# Editing a minibinder against a Flavobacteriaceae mobilization protein

Target, a mobilization protein from Flavobacteriaceae (possibly one domain of it): MFGLFKKHPNFNSPEDKLKHEMHTKIANRAILIYRESPLKGTMLEGRALVDGINQAKEFYSNRSISISEDYRVSRENTIKIIDECARSVYNELIES

Starting binder: SSSSSADKERRAIRAFVAEVENLVEDVKQLIANLEKAGKKKLVRRLLQDKLPLVRFYIRKVEASDINAEELEKAKGILKRVKKAAEKALA

Predicted starting complex, target first:
Amino acid sequence: MFGLFKKHPNFNSPEDKLKHEMHTKIANRAILIYRESPLKGTMLEGRALVDGINQAKEFYSNRSISISEDYRVSRENTIKIIDECARSVYNELIES
Amino acid sequence: SSSSSADKERRAIRAFVAEVENLVEDVKQLIANLEKAGKKKLVRRLLQDKLPLVRFYIRKVEASDINAEELEKAKGILKRVKKAAEKALA
């Protein structure tokens, strides 16, 4: 299904690389926060997921200067990509 | 050792090792989240997406004629996380 050409190392731009890696990082952190929530496994677990996603977004947004430097992406685009990745994670965890 | 070629090679090795460490950390967290969080669909898909990249980096080190301890260490880490990911996805 995922062929060799799709997997690497074919980030044609620094922004593309940041988007793919940040999506994984936000998903990981949101789920880490979710699994520590007292609302996990209850009727309110959807709220725990949303809260985890928002906290993950905030965590990386607060570090946008260092992320911008590490990935060589402008500060404006770094914040934009973090927001886009959080929305993508939301769609995949809550709406699907 | 003072040539720009030797310096360029050392920087490339460090950059590659940093890429490997970043990937391995993300994969380890995906494995942990898969086991503990119950949101298996997204986490399983992301882990499946990362596994070919882990394999690619192993092949890249194996194909390299660069003799560096840092690269051998990176290969070992990659192989260990590959086995853990394959087990978690089984």

All structures and outcomes here are computed predictions, and none was confirmed by experiment.

## Trial 1: N22A

N22, in the binder's first helix, hydrogen-bonded to target E21 and K25. The modeled complex suggested that alanine here greatly loosened binding relative to the starting design, the first incumbent. No reliable pose emerged, probably because a methyl group can make neither bond.

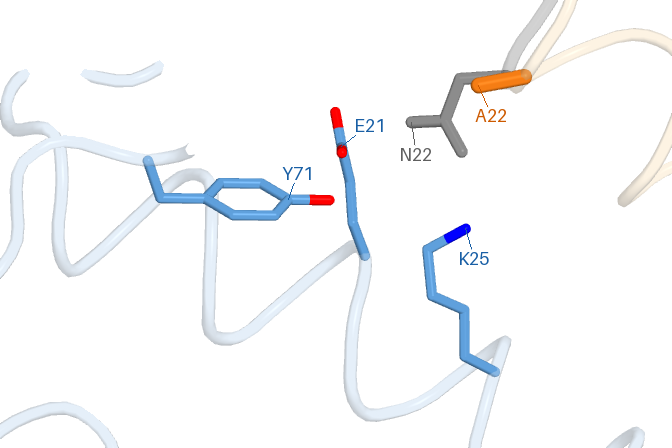
N22A overlaid on the incumbent's pose near target E21, K25 and Y71, with the old side chain gray, the new one orange and target residues blue. Throughout, dashed lines are the polar contacts of just the one model drawn; the discussion ignores those that don't recur across predictions.

## Trial 2: A32P

Binder A32, also in helix 1, only grazed target R35. Grafting proline onto the incumbent sharply weakened its predicted grip. The variant had no dependable placement. Proline lacks a backbone amide hydrogen and likely distorted this contact-bearing helix.

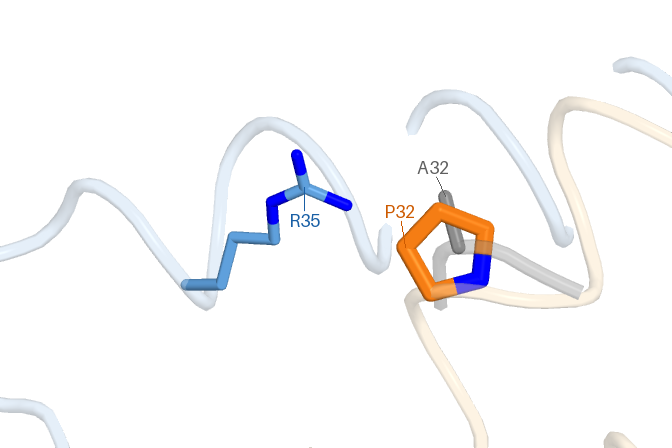
A32P overlaid on the incumbent's pose near target R35.

## Trial 3: N22Q

This edit lengthened binder N22, the partner of target E21 and K25, by one methylene while keeping its amide. The variant was predicted to bind far more loosely than the incumbent. Its pose was uncertain. Together with N22A, this suggests that the site needs both a polar group and the right reach.

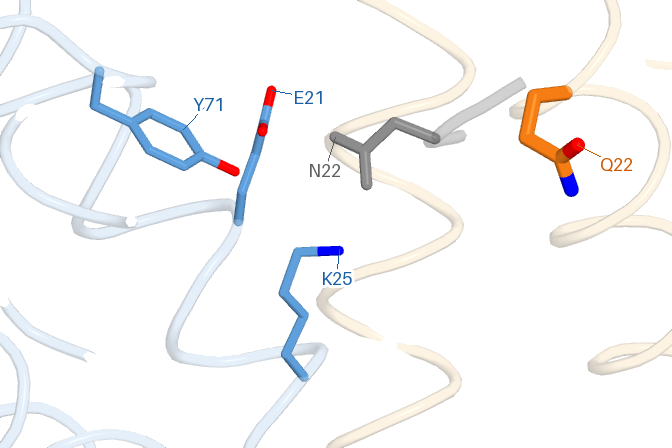
N22Q overlaid on the incumbent's pose near target E21, K25 and Y71.

## Trial 4: K50E

K50, in binder helix 2, lay against target T24 and hydrogen-bonded to it. Were the binder to take on glutamate, the expected result would be a large loss of binding. No convincing complex formed. Glutamate is shorter and cannot donate a hydrogen bond, so it may have served T24 poorly.

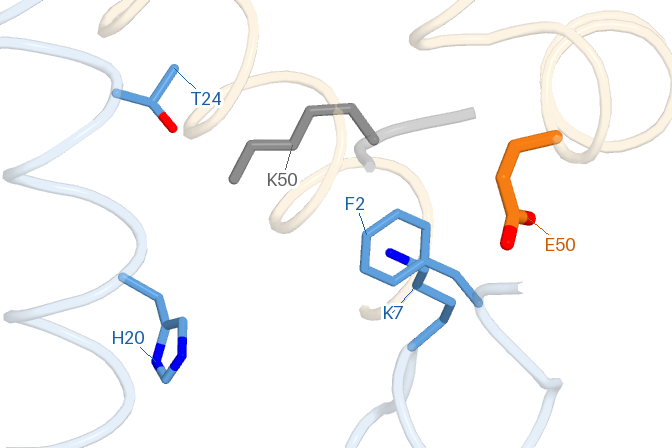
K50E overlaid on the incumbent's pose near target K7, H20 and T24.

## Trial 5: A37S

A37, in the loop after binder helix 1, brushed target I31, Y34, R35 and K40. Modeling suggested that serine tightened binding, and the variant became the incumbent. S37 kept the same light contacts, while distant binder K60 gained packing against target L4. A small hydroxyl may suit this partly polar spot, but the local contacts did not explain the gain.

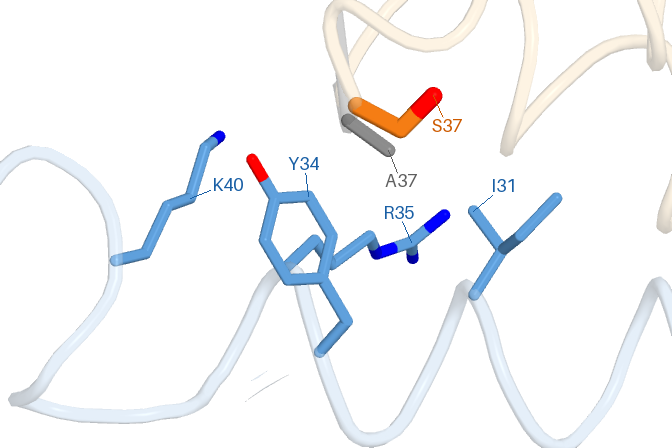
A37S near target I31, Y34, R35 and K40.

## Trial 6: K39Q

K39, in the same binder loop, rested against target Y34, L49 and L93 and formed a salt bridge with E45. Introducing glutamine badly loosened the incumbent's computed grip. The binder adopted another pose, in which Q39 had no lasting target contact. Lysine probably did two jobs, covering hydrophobic residues with its long stem and pairing its charged tip with E45.

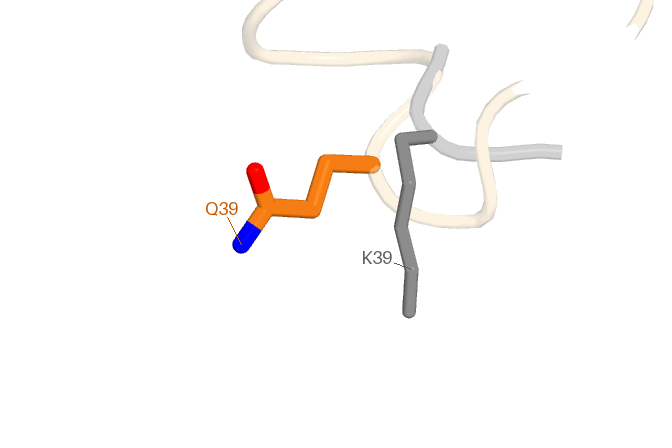
K39Q with the earlier binder laid onto the variant's pose, where no target residue is close enough to be drawn.

## Trial 7: K50L

In the incumbent, binder K50 still leaned on target T24, though without the hydrogen bond. The leucine variant was predicted to be much looser. It found no trustworthy pose. Since an acidic and a hydrophobic replacement both fared poorly, lysine's length or positive charge may matter more than that particular bond.

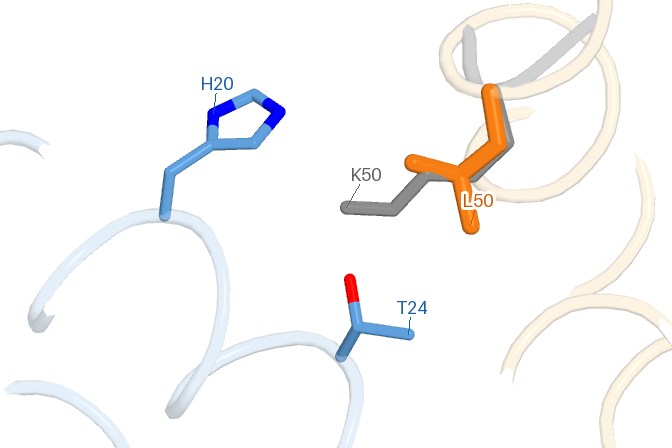
K50L overlaid on the incumbent's pose near target H20 and T24.

## Trial 8: Q29K

Q29, in binder helix 1, nestled against target N28. With lysine there, the expected result was a steep loss of binding. The binder docked differently, and K29 made no persistent contact. Added positive charge may be unwelcome facing a helix that carries target K25 and R35.

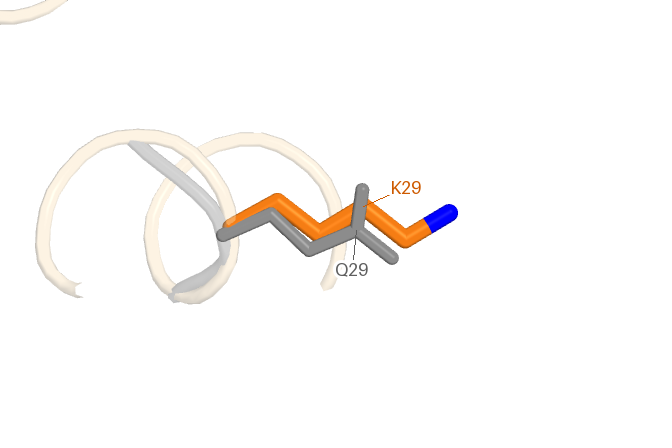
Q29K with the earlier binder laid onto the variant's pose, with no target residue near enough to show.

## Trial 9: L42I

L42, early in binder helix 2, sat against target E92 and L93. The modeled complex indicated tighter binding with isoleucine, which joined A37S in the incumbent. I42 kept both partners. Binder S37 gained packing on target R35 and binder R45 a hydrogen bond to target H23, while binder S64 lost contact with target L4. Branching nearer the backbone may have subtly reseated the helix while preserving hydrophobic contact.

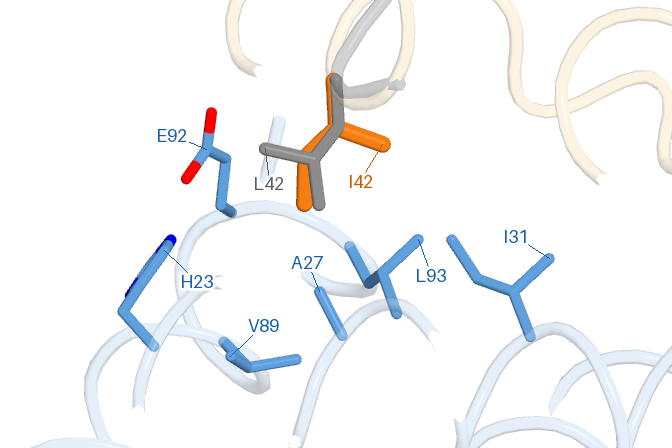
L42I near target H23, A27, I31, V89, E92 and L93.

## Trial 10: K60Q

K60, farther along binder helix 2, touched target L4 and hydrogen-bonded to its backbone. Grafting in glutamine improved the predicted grip, and the edit was carried forward. Q60 bonded to the backbone of target K6 instead. Binder F56 gained packing against target K6 and K7, and binder I66 against L4. Removing a positive charge may have let this lysine-rich target loop settle closer.

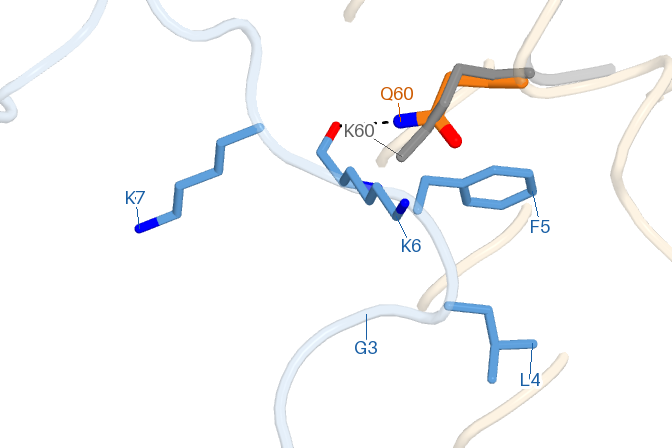
K60Q beside the target's G3 to K7 segment.

## Trial 11: A32L

This edit enlarged binder A32, which was in marginal contact with target R35. The variant was predicted to be on par with the incumbent and was not kept. L32 likewise only skimmed R35, although binder K41 picked up contact with target S96. The position evidently tolerated bulk, supporting the idea that proline's problem lay in the backbone.

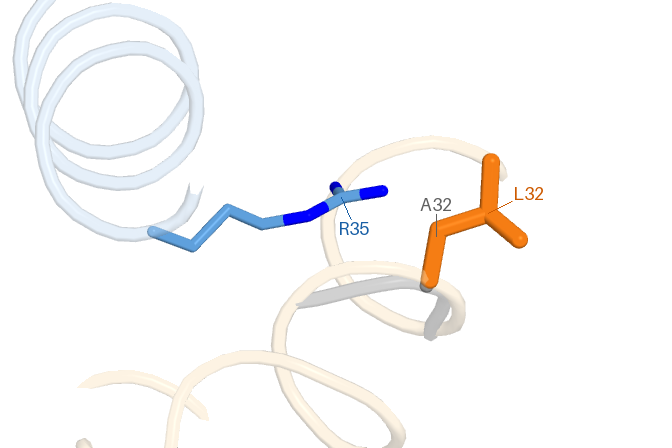
A32L near target R35.

## Trial 12: N33V

N33, late in binder helix 1, hydrogen-bonded to target R35 and to both the side chain and backbone of N28, and lay against I31. A switch to valine was expected to cost a great deal of binding. No credible pose remained. Valine offers hydrophobic surface but none of those side-chain hydrogen bonds, which probably held the helices in register.

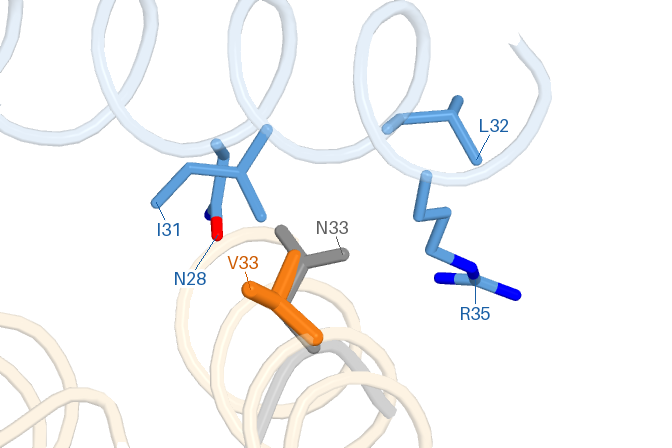
N33V overlaid on the incumbent's pose near target N28, I31, L32 and R35.

## Trial 13: V43Y

V43, in binder helix 2, made only glancing contact with target I31. Modeling suggested that tyrosine loosened binding severely. The complex could not be placed with confidence. The ring may have crowded the target helix or the binder's own core, since light contact need not mean spare room.

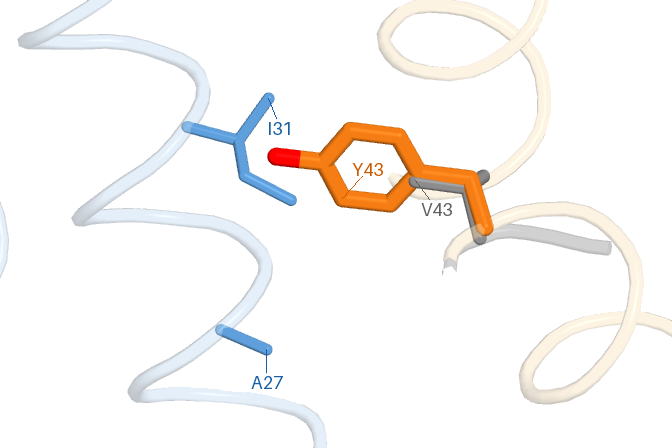
V43Y overlaid on the incumbent's pose near target A27 and I31.

## Trial 14: E9I

E9, near the start of binder helix 1, had no stable target partner. Installing isoleucine left the predicted grip essentially unchanged, so the incumbent stood. I9 did reach target L4, but this peripheral hydrophobic contact apparently added little.

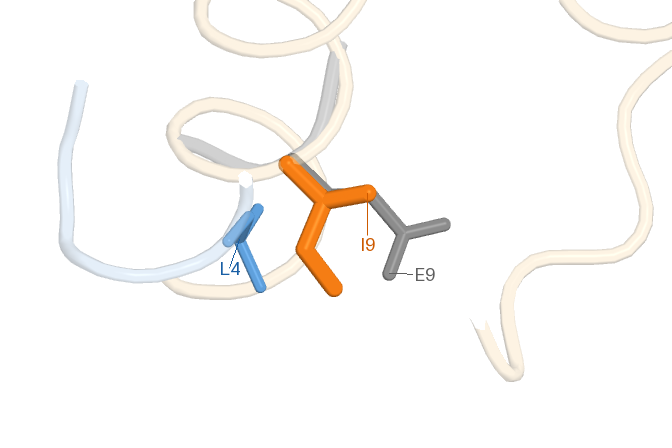
E9I near target L4.

## Trial 15: K8L

The neighboring binder residue, K8, scarcely reached target M1. The leucine variant was computed to bind about as well as the incumbent and was set aside. L8 held no steady contact, suggesting that this position lay outside the working interface.

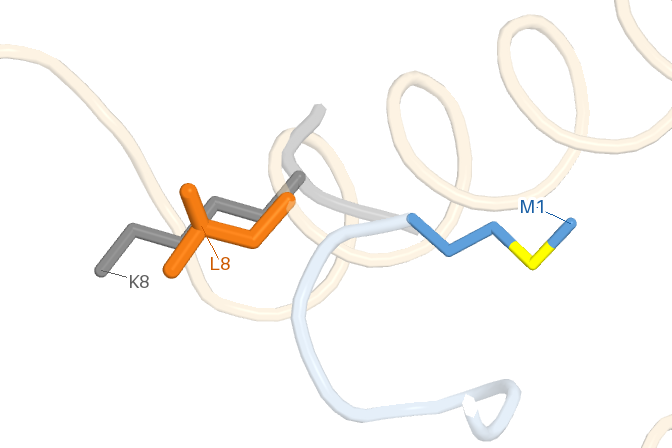
K8L near target M1.

## Trial 16: Q60W

Binder Q60 hydrogen-bonded to the backbone of target K6. With tryptophan in its place, no real change in binding was expected, and glutamine stayed. W60 merely grazed target F2, and the contacts that binder F56 and I66 had gained with K60Q disappeared. Neither those contacts nor the hydrogen bond therefore seemed essential. What glutamine and tryptophan shared was the absence of lysine's charge.

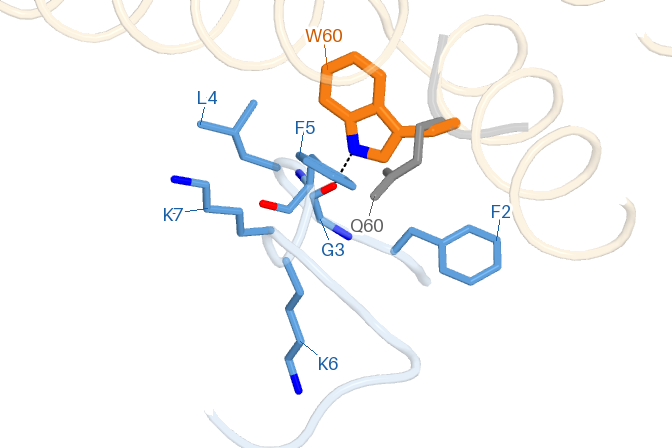
Q60W beside the target's F2 to K7 segment.

## The final design: A37S+L42I+K60Q

The best design overall had a confidently modeled interface and was predicted to bind far better than the starting binder.

Final sequence: SSSSSADKERRAIRAFVAEVENLVEDVKQLIANLEKSGKKKIVRRLLQDKLPLVRFYIRQVEASDINAEELEKAKGILKRVKKAAEKALA

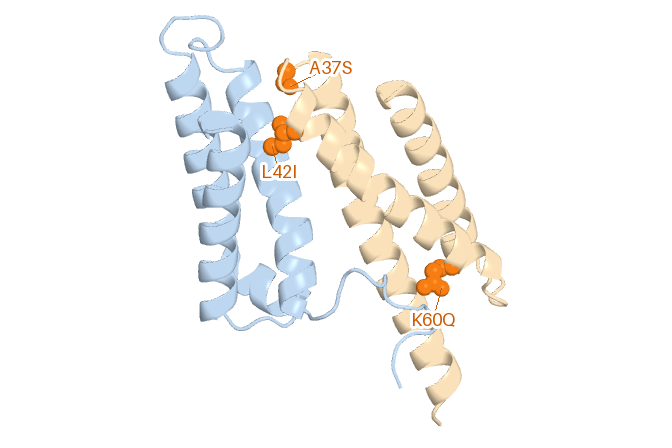
The final complex, with the target pale blue, the binder pale orange and the changed side chains as orange spheres.

## What this target wants from a binder

The predictions favor a precise polar face on binder helix 1: asparagine at 22 for target E21 and K25, glutamine at 29 against N28, and asparagine at 33 for N28 and R35. Binder E19, D26 and R45 formed salt bridges with target K17, K25 and E92, respectively, but were never varied.

They also favor lysine at binder 39, spanning target Y34, L49, L93 and E45, and at binder 50, against target T24. Serine was preferred to alanine at binder 37, and isoleucine to leucine at 42, beside target E92 and L93. An uncharged residue appears best at binder 60, facing the target's N-terminal loop.

The predictions argue against removing or lengthening the asparagine at binder 22, making 33 hydrophobic, replacing the lysines at 39 and 50, or placing lysine at 29, proline at 32 or a large ring at 43. Extra hydrophobic surface at binder 8, 9 or 32 brought no predicted benefit.